Interviewer: The target is a STAS/SEC14 domain-containing protein from unclassified Haloarcula, and the binder is a small protein of 87 residues.

Target sequence: MSATESVQNWDVRIEDNTVVVELPENIKFDQQTGEKINQQFFVATGQTHVESVLTLLRVEEPLSSGLFEEVKRGANKAAVDGATRWAIYFQEKIKGMAFESNIEGLETKVFENEQRARDWVY

Starting binder sequence: SAAEQRRETIRQAVEKLRRVAPYSDQVRRFAEELERQDVRSAEQAIELMRLGYHVLVGVGGRIELRRLAEEVEREIAELIREYRRSQ

Structure prediction before any mutation:
């Protein structure tokens, strides 16, 4: 029996002036997945009224080394596109801090409370 | 014990990161958070040290820090390798 299903459990969307990237607890957050997310992310940050980014970093799996290269690419593109703030909501603080360290060109903050992250970028 | 070795290895990683801390508030805050972690497995210890490595890579693009960060990156990579070997 062969059931080929591609389950995408992450999401990239625009809410008002903010690109929201939602990364669930069970994502295998590797370089290939980061590249797929970036493909949608680049389109979103290119929209005229986007001013900020919010990452919902709920990931419980280890973050792969290749992912951090994709985070840097995402930050470069968002800055070029004119975004000025990147909020990161973390479930695990130490992962949020590592994520934050790889974003340059934008004012970046990590938050333990999702609503506060939203308030800072909306 | 394995738990004692795990804690000692993380302490060493913290000490290596602290060499960069005077030059980067991000590294300083990360080292403090790493020191607070309750590390329950060898796999988690390795993951945490790898996060420290990537914090250094992230901040090391600033020329002022680059050589020191690269030195500490190599030391952390070696610490991870040695710890794995002992497991």
């Amino acid at each position: 029996m062969s059931a080929t299903e591609s389950v995408q459990n992450w999401d990239v969307r625009i809410e008002d002036n903010t690109v929201v990237v939602e990364l669930p607890e069970n994502i295998k957050f590797d370089q290939q997945t980061g590249e797929k997310i970036n493909q949608q992310f680049f389109v979103a940050t290119g929209q005229t009224h986007v001013e900020s980014v919010l990452t919902l970093l709920r990931v419980e799996e280890p973050l792969s080394s290749g992912l951090f290269e994709e985070v840097k690419r995402g930050a470069n593109k968002a800055a070029v596109d004119g975004a000025t703030r990147w909020a990161i909501y973390f479930q695990e603080k130490i992962k949020g801090m590592a994520f934050e360290s790889n974003i340059e060109g934008l004012e970046t903050k990590v938050f333990e409370n999702e609503q506060r992250a939203r308030d800072w970028v909306y | 014990s394995a738990a004692e070795q795990r804690r000692e290895t993380i302490r060493q990683a913290v000490e290596k990161l602290r060499r960069v801390a005077p030059y980067s508030d991000q590294v300083r805050r990360f080292a403090e958070e790493l020191e607070r972690q309750d590390v329950r497995s060898a796999e988690q210890a390795i993951e945490l040290m790898r996060l420290g490595y990537h914090v250094l890579v992230g901040v090391g693009g600033r020329i002022e820090l680059r050589r020191l960060a690269e030195e500490v990156e190599r030391e952390i990579a070696e610490l991870i390798r040695e710890y794995r070997r002992s497991q």

Every structure and every verdict on binding discussed here comes from computation, not from an experiment. The first mutant is R29A/H54N, made on the starting design. Both residues are on binder helices, R29 on helix 2 and H54 on helix 3. How does it do?

Designer: The predicted effect is about nil, so the starting design remains the best design so far. R29 only grazes the target's M97 and E100, and A29 still grazes M97. H54 does more: it hydrogen-bonds to the target's S65, packs against S65 and F68, and its backbone hydrogen-bonds to N102. N54 keeps all of that. Elsewhere, the binder's R62 gains a hydrogen bond to the backbone of the target's S101. Asparagine is smaller than histidine but also polar, which probably lets it fill the same role.

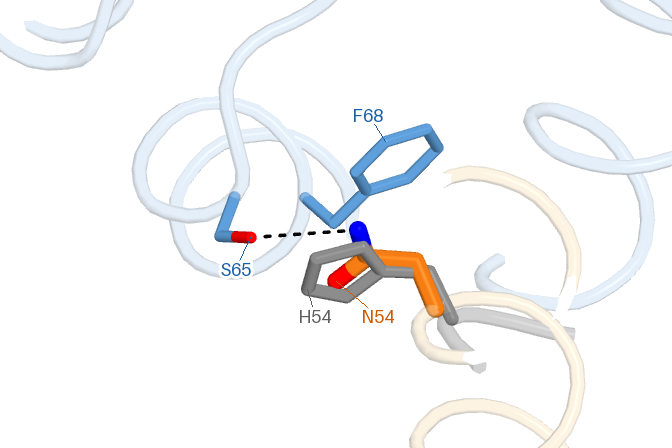
Close-up of H54N, with the old side chain in gray, the new one in orange and the target's S65 and F68 in blue. Dashes in these pictures mark polar contacts in a single prediction; some don't hold up in repeat predictions, and the text doesn't count them.

Interviewer: Next is D38E, in the loop after helix 2. What does this replacement do?

Designer: It is predicted to be harmless, no better and no worse, and the best design so far doesn't change. Neither D38 nor E38 holds a steady contact with the target. The replacement keeps the negative charge and adds a little length, so a flat result is what one would expect from a residue that isn't touching anything.

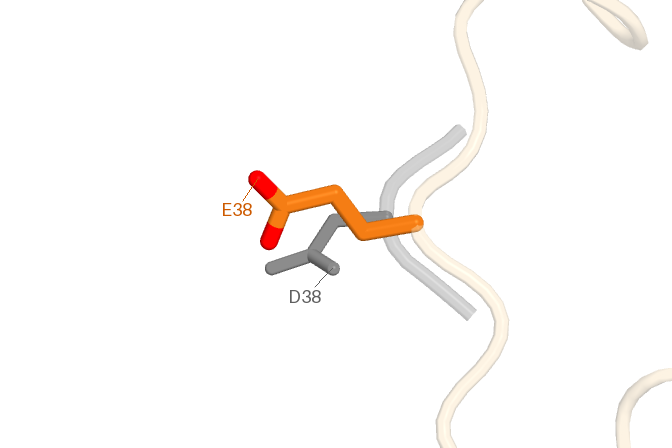
Close-up of D38E, where no target residue is close enough to be drawn.

Interviewer: L48F swaps one oily side chain for another on helix 3. Does the larger ring matter?

Designer: Predicted affinity neither rises nor falls to speak of, and the starting design still stands. L48 packs on the target's I94, and so does F48. The one new feature is that the binder's E47 now sits near the target's E92, two negative charges that should repel each other mildly. The likely reading is that either oily side chain can cover I94 here.

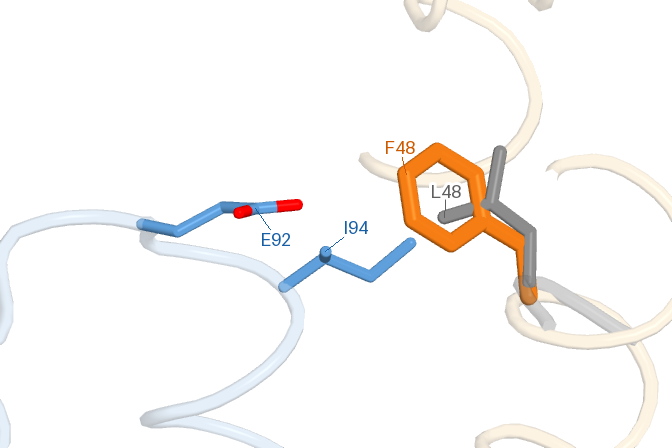
Close-up of L48F beside the target's E92 and I94.

Interviewer: On helix 2, L34Y also brings in a ring, this time one with a hydroxyl group. Where does it rank?

Designer: It ranks lower than the best design so far, so L34 stays. The leucine packs on the target's I94, while Y34 makes only slight contact with it. Nearby, the binder's L51 also loses its packing on the target's A98. Tyrosine is bulkier and more polar than leucine, and it seems to be a poorer partner for an oily isoleucine at this position.

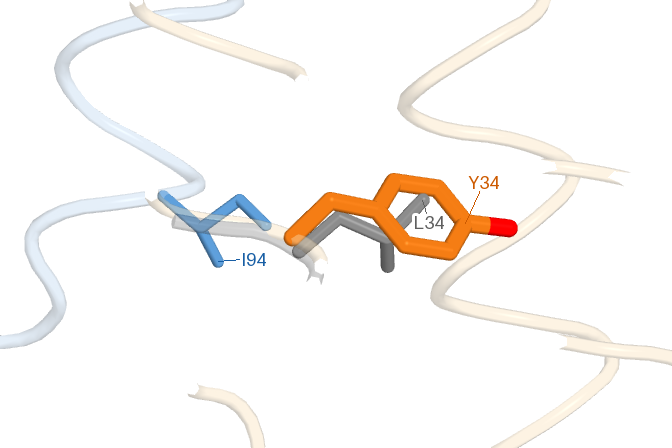
Close-up of L34Y beside the target's I94.

Interviewer: F30N changes a large aromatic residue on helix 2 into a small polar one. What is the verdict?

Designer: It is predicted to bind far worse, and F30 is kept. In the starting design, F30 packs on the target's I94 and M97, both oily residues. For N30 the model offers no placement that can be trusted, so its new contacts can't be described. Still, asparagine has neither the size nor the oily surface to replace phenylalanine, and losing that cover is the probable cause.

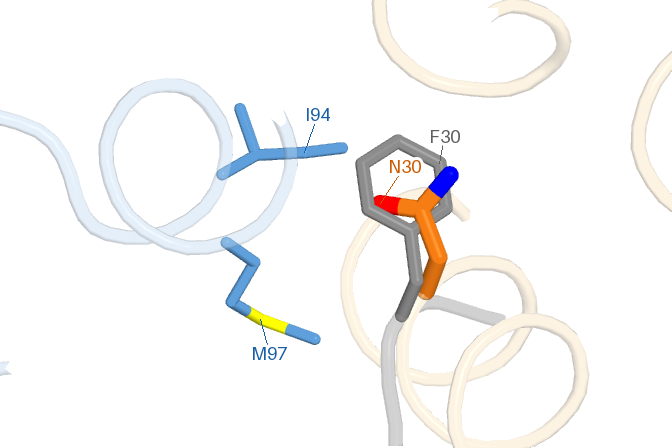
Close-up of F30N beside the target's I94 and M97.

Interviewer: D38E returns, now joined by Q44H on helix 3. How does the D38E/Q44H mutant compare with the starting design?

Designer: It is predicted to bind better, and it becomes the best design so far. The contacts don't say why. Neither position has a steady contact with the target before or after, and the only recorded change is E47 coming near the target's E92, like charges that shouldn't help. Since D38E alone makes no real difference, suspicion falls on Q44H. But Q44H isn't tried by itself, so the two replacements may also work together.

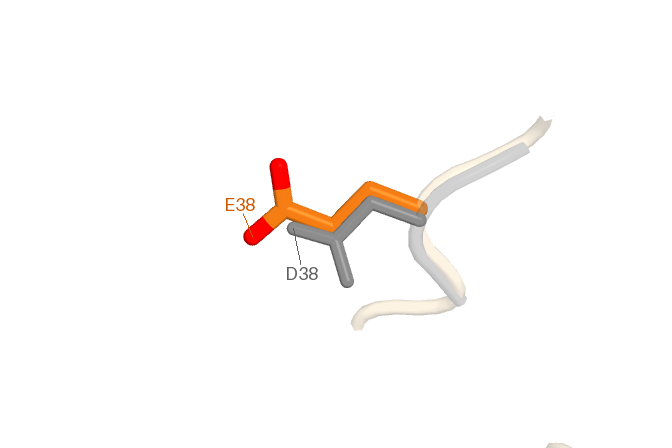
Close-up of D38E, the loop replacement in this pair, with no target residue close enough to be drawn.

Interviewer: The next mutants therefore carry E38 and H44. E33Y is on helix 2, and it trades a negative charge for an aromatic ring. What follows?

Designer: The predicted effect is strongly negative, so E33 stays. E33 packs on the target's K93, I94 and M97 and also forms a salt bridge with K93. Y33 still packs on all three residues, but it has no charge to offer the lysine. The binder's R36 also moves away from K93, which removes a repulsion and ought to help, yet the mutant falls a long way. The missing salt bridge is the most plausible reason.

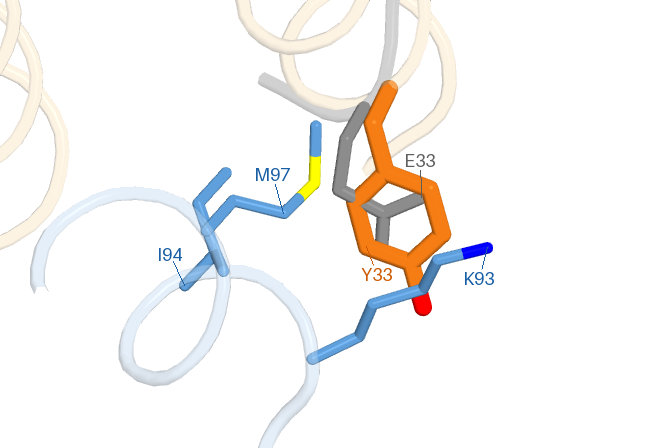
Close-up of E33Y beside the target's K93, I94 and M97.

Interviewer: V55I, on helix 3, is a much gentler replacement, adding a single carbon. Is it tolerated?

Designer: Not according to the predictions: it ranks lower, and V55 is retained. V55 packs on the target's A98 and S101, and I55 keeps only the A98 contact. Both of those target residues are small, so the extra bulk may fit less well against them. That is an inference, but it matches the lost contact.

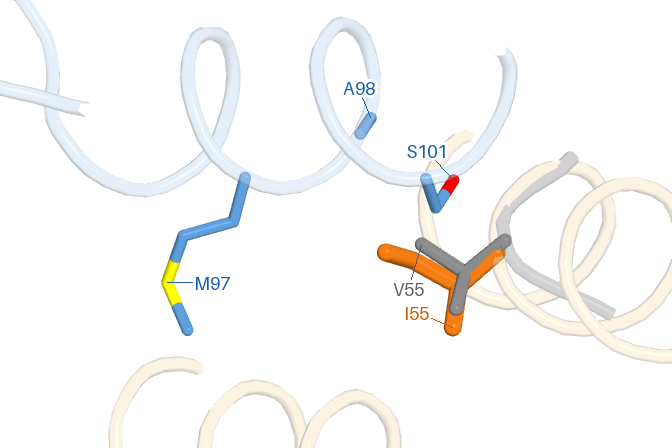
Close-up of V55I beside the target's M97, A98 and S101.

Interviewer: R29A comes back, this time without H54N and on the improved design. Does the arginine matter now?

Designer: Its removal is predicted to be harmless, and the best design so far is unchanged. R29 makes only light contact with the target's M97 and E100, and A29 keeps a light contact with M97. A charged residue near E100 might sound useful, but the model shows no salt bridge between them, so there is little to lose.

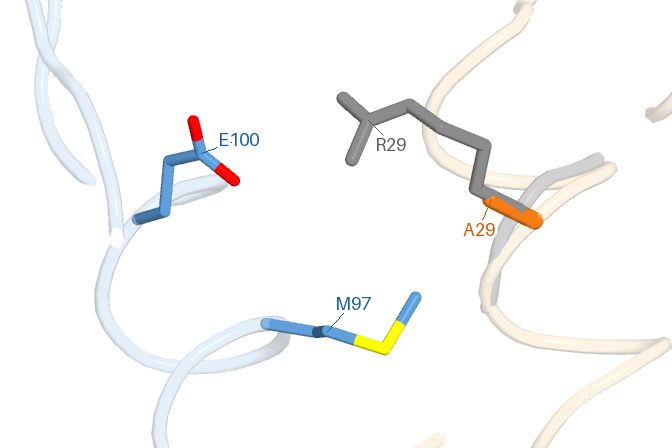
Close-up of R29A beside the target's M97 and E100.

Interviewer: Q37T/L51F pairs a loop residue with one on helix 3. Q37 becomes smaller, and L51 becomes aromatic. What is the result?

Designer: Predicted affinity falls sharply, so both replacements are dropped. Q37 packs on the target's I94, whereas T37 only brushes I94 and E92. F51 keeps every packing partner of L51, namely L63, I94, K95 and A98. There are even new attractions to the target's E92, a salt bridge from the binder's R40 and a hydrogen bond from H44. The contacts therefore don't account for so large a drop, and with the two replacements made together, neither can be singled out.

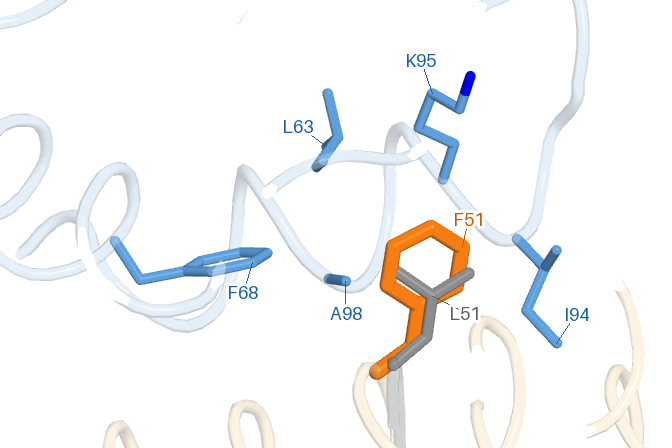
Close-up of L51F beside the target's L63, F68, I94, K95 and A98.

Interviewer: H54Q tests the histidine on helix 3 again, with a longer polar side chain. Does it hold up?

Designer: It comes out level with the best design so far, which stays as it is. H54 hydrogen-bonds to the target's S65, packs on S65 and F68, and uses its backbone to hydrogen-bond to N102. Q54 loses the hydrogen bond to S65 but keeps the rest. The packing and the backbone bond, which are also kept in the earlier mutant with N54, may be what counts most here.

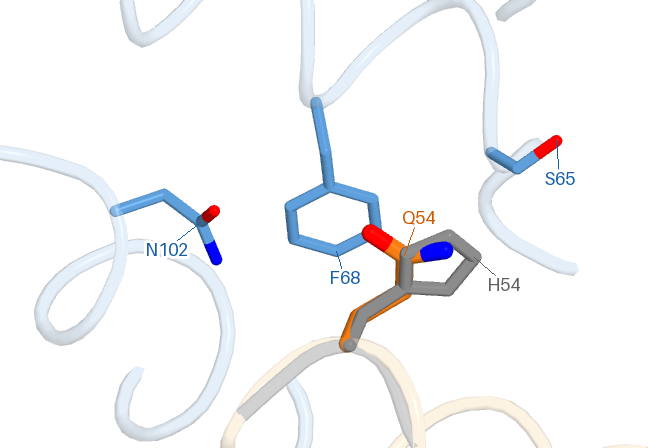
Close-up of H54Q beside the target's S65, F68 and N102.

Interviewer: L34 is up for replacement again. L34S puts a small polar residue where tyrosine was tried before. Is small better than large?

Designer: No, this mutant is also predicted to bind worse, and leucine remains. S34 has only slight contact with the target's I94, where L34 packs properly, and the binder's L51 loses its packing on K95. Tyrosine and serine differ greatly in size, but both are more polar than leucine and both give up the firm contact with I94. That shared loss is the likeliest explanation.

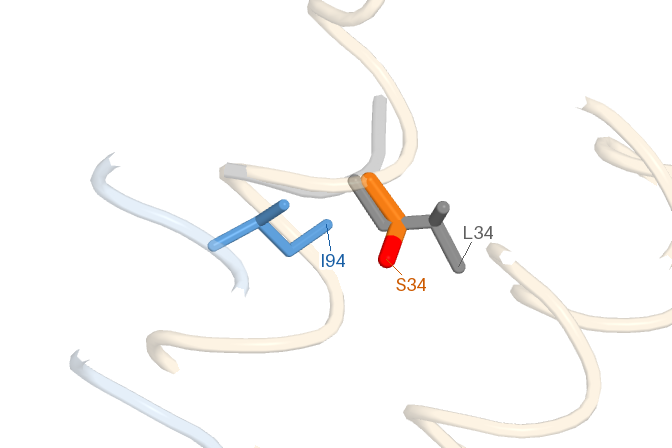
Close-up of L34S beside the target's I94.

Interviewer: L34K/L48Y changes two leucines at once, one on helix 2 and one on helix 3. What do the predictions say?

Designer: This one is predicted to be very harmful, and both leucines stay. Each of them packs on the target's I94. In the mutant, neither K34 nor Y48 can be placed reliably, so there are no new contacts to discuss. A charged lysine is a poor match for an oily isoleucine, which probably contributes, but the pair is tested only together and the blame can't be divided.

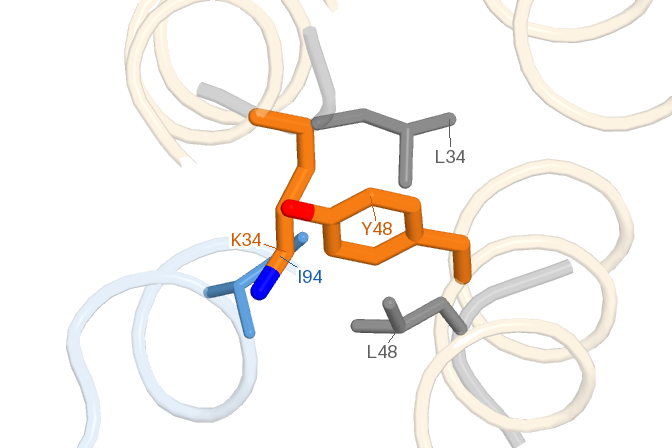
L34K and L48Y laid onto the earlier design's pose, beside the target's I94.

Interviewer: Q37I returns to the loop position, replacing a polar side chain with an oily, branched one. How does it rank?

Designer: It ranks higher, and it becomes the best design so far, now carrying I37, E38 and H44. Both Q37 and I37 pack on the target's I94. The gain comes even though the binder's L51 loses its packing on L63 and K95, so a tally of contacts would not have foretold it. The probable reason is that isoleucine offers I94 an oily surface where glutamine offers a polar one.

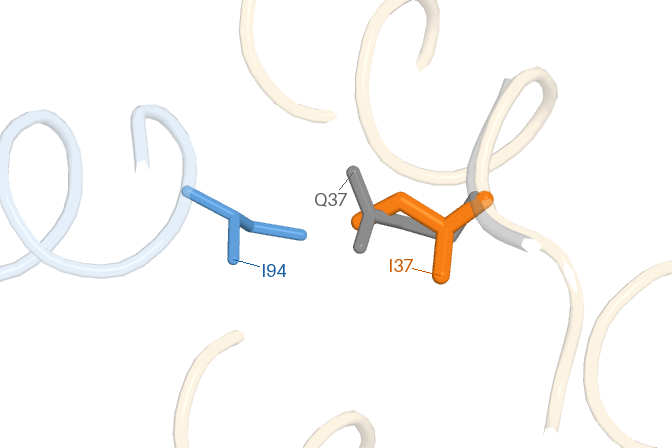
Close-up of Q37I beside the target's I94.

Interviewer: R36Y, on helix 2, removes a positive charge that lies close to the target's K93. Does that relief show?

Designer: Not in the ranking, where the mutant is about even with the best design so far, and R36 is kept. The contacts do look tidier. The like charges are gone, the binder's E33 forms a salt bridge with K93, and L51 packs on L63 and K95 again. Y36 itself has no steady contact with the target. Why these gains bring no predicted benefit is not clear from the contacts.

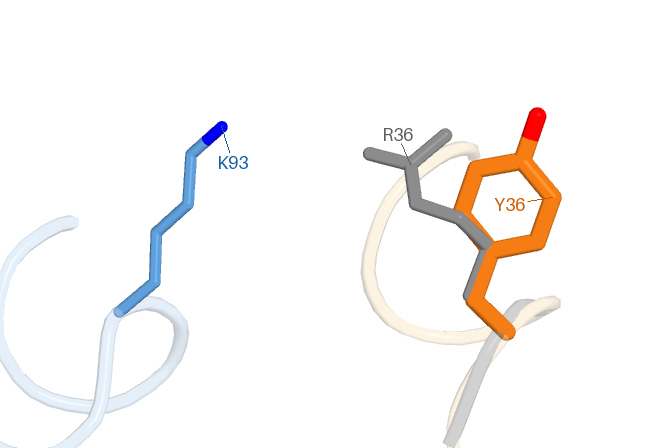
Close-up of R36Y beside the target's K93.

Interviewer: L48F gets a second test, now with I37, E38 and H44 in place. Is the answer the same as on the starting design?

Designer: No, this time it is predicted to bind worse, and L48 stays. F48 still packs on the target's I94, as leucine does, and L51 even regains its packing on L63 and K95. Nothing in the contacts explains the drop. One possibility is that the larger ring fits less easily now that I37 also packs on I94, but that is only a guess.

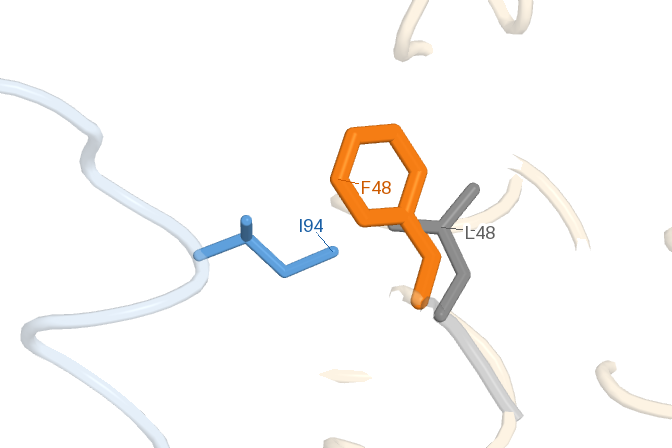
Close-up of L48F, in the design that carries I37, beside the target's I94.

Interviewer: E47Y, on helix 3, replaces a negative charge with an aromatic ring. E47 has both an attraction and a repulsion nearby, so which one wins out?

Designer: The attraction, it seems, because the replacement is predicted to be harmful and E47 is kept. E47 packs on the target's P62, forms a salt bridge with K95 and sits uncomfortably near the negative E92. Y47 packs on P62 and K95 and is free of the repulsion, but it can't form the salt bridge. Losing that charge pairing probably costs more than the relief is worth.

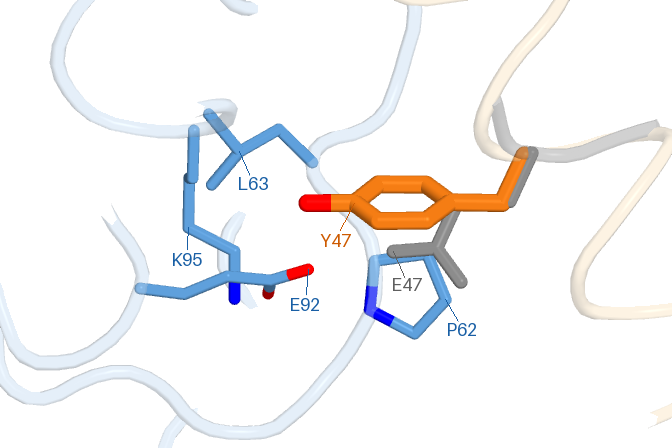
Close-up of E47Y beside the target's P62, L63, E92 and K95.

Interviewer: That completes the set. Which design is the best overall?

Designer: The one with Q37I, D38E and Q44H. It is predicted to bind far better than the starting design, and its modelled interface is a confident one, though whether it binds in reality is unknown.

Final binder sequence: SAAEQRRETIRQAVEKLRRVAPYSDQVRRFAEELERIEVRSAEHAIELMRLGYHVLVGVGGRIELRRLAEEVEREIAELIREYRRSQ

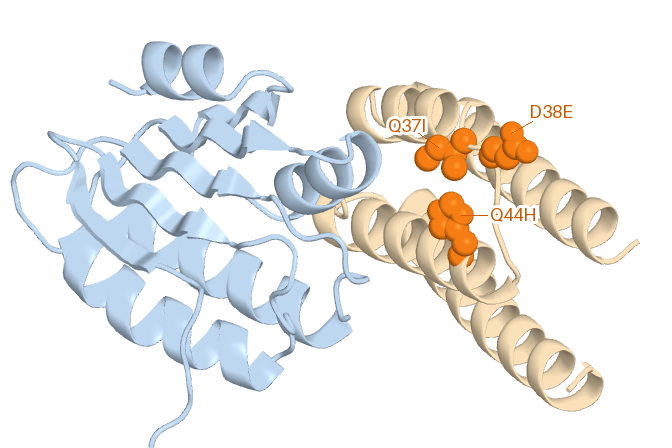
The whole final complex, with the target in pale blue, the binder in pale orange and the side chains that differ from the start as orange spheres.

Interviewer: So what does this target want from a binder?

Designer: Above all, the predictions favor an oily cover over the target's I94, with M97 beside it. F30, L34, I37, L48 and L51 on the binder all pack on I94. At 34, leucine is favored over tyrosine and serine, and at 37, isoleucine over glutamine. At 30, the polar asparagine is the thing to avoid. At 48, leucine is the safer choice, since phenylalanine is neutral in one design and worse in another. L51 is best left alone, though its only replacement is tested alongside Q37T, so that advice is tentative.

Around this oily patch, the target's lysines call for negative charge. E33 near K93 and E47 near K95 are both favored over tyrosine, even where tyrosine keeps the packing. Near the small residues A98 and S101, valine at 55 is favored over the slightly larger isoleucine. Position 54 is more forgiving: histidine, asparagine and glutamine rank about alike beside S65 and F68.

Other positions leave room for choice. R29 can become alanine and R36 can become tyrosine at no predicted cost. Q44H deserves a test of its own, because its apparent benefit is seen only together with D38E and has no explanation in the contacts. That is a fair caution for the whole interface: contacts often suggest why a mutant rises or falls, but here they don't always settle it.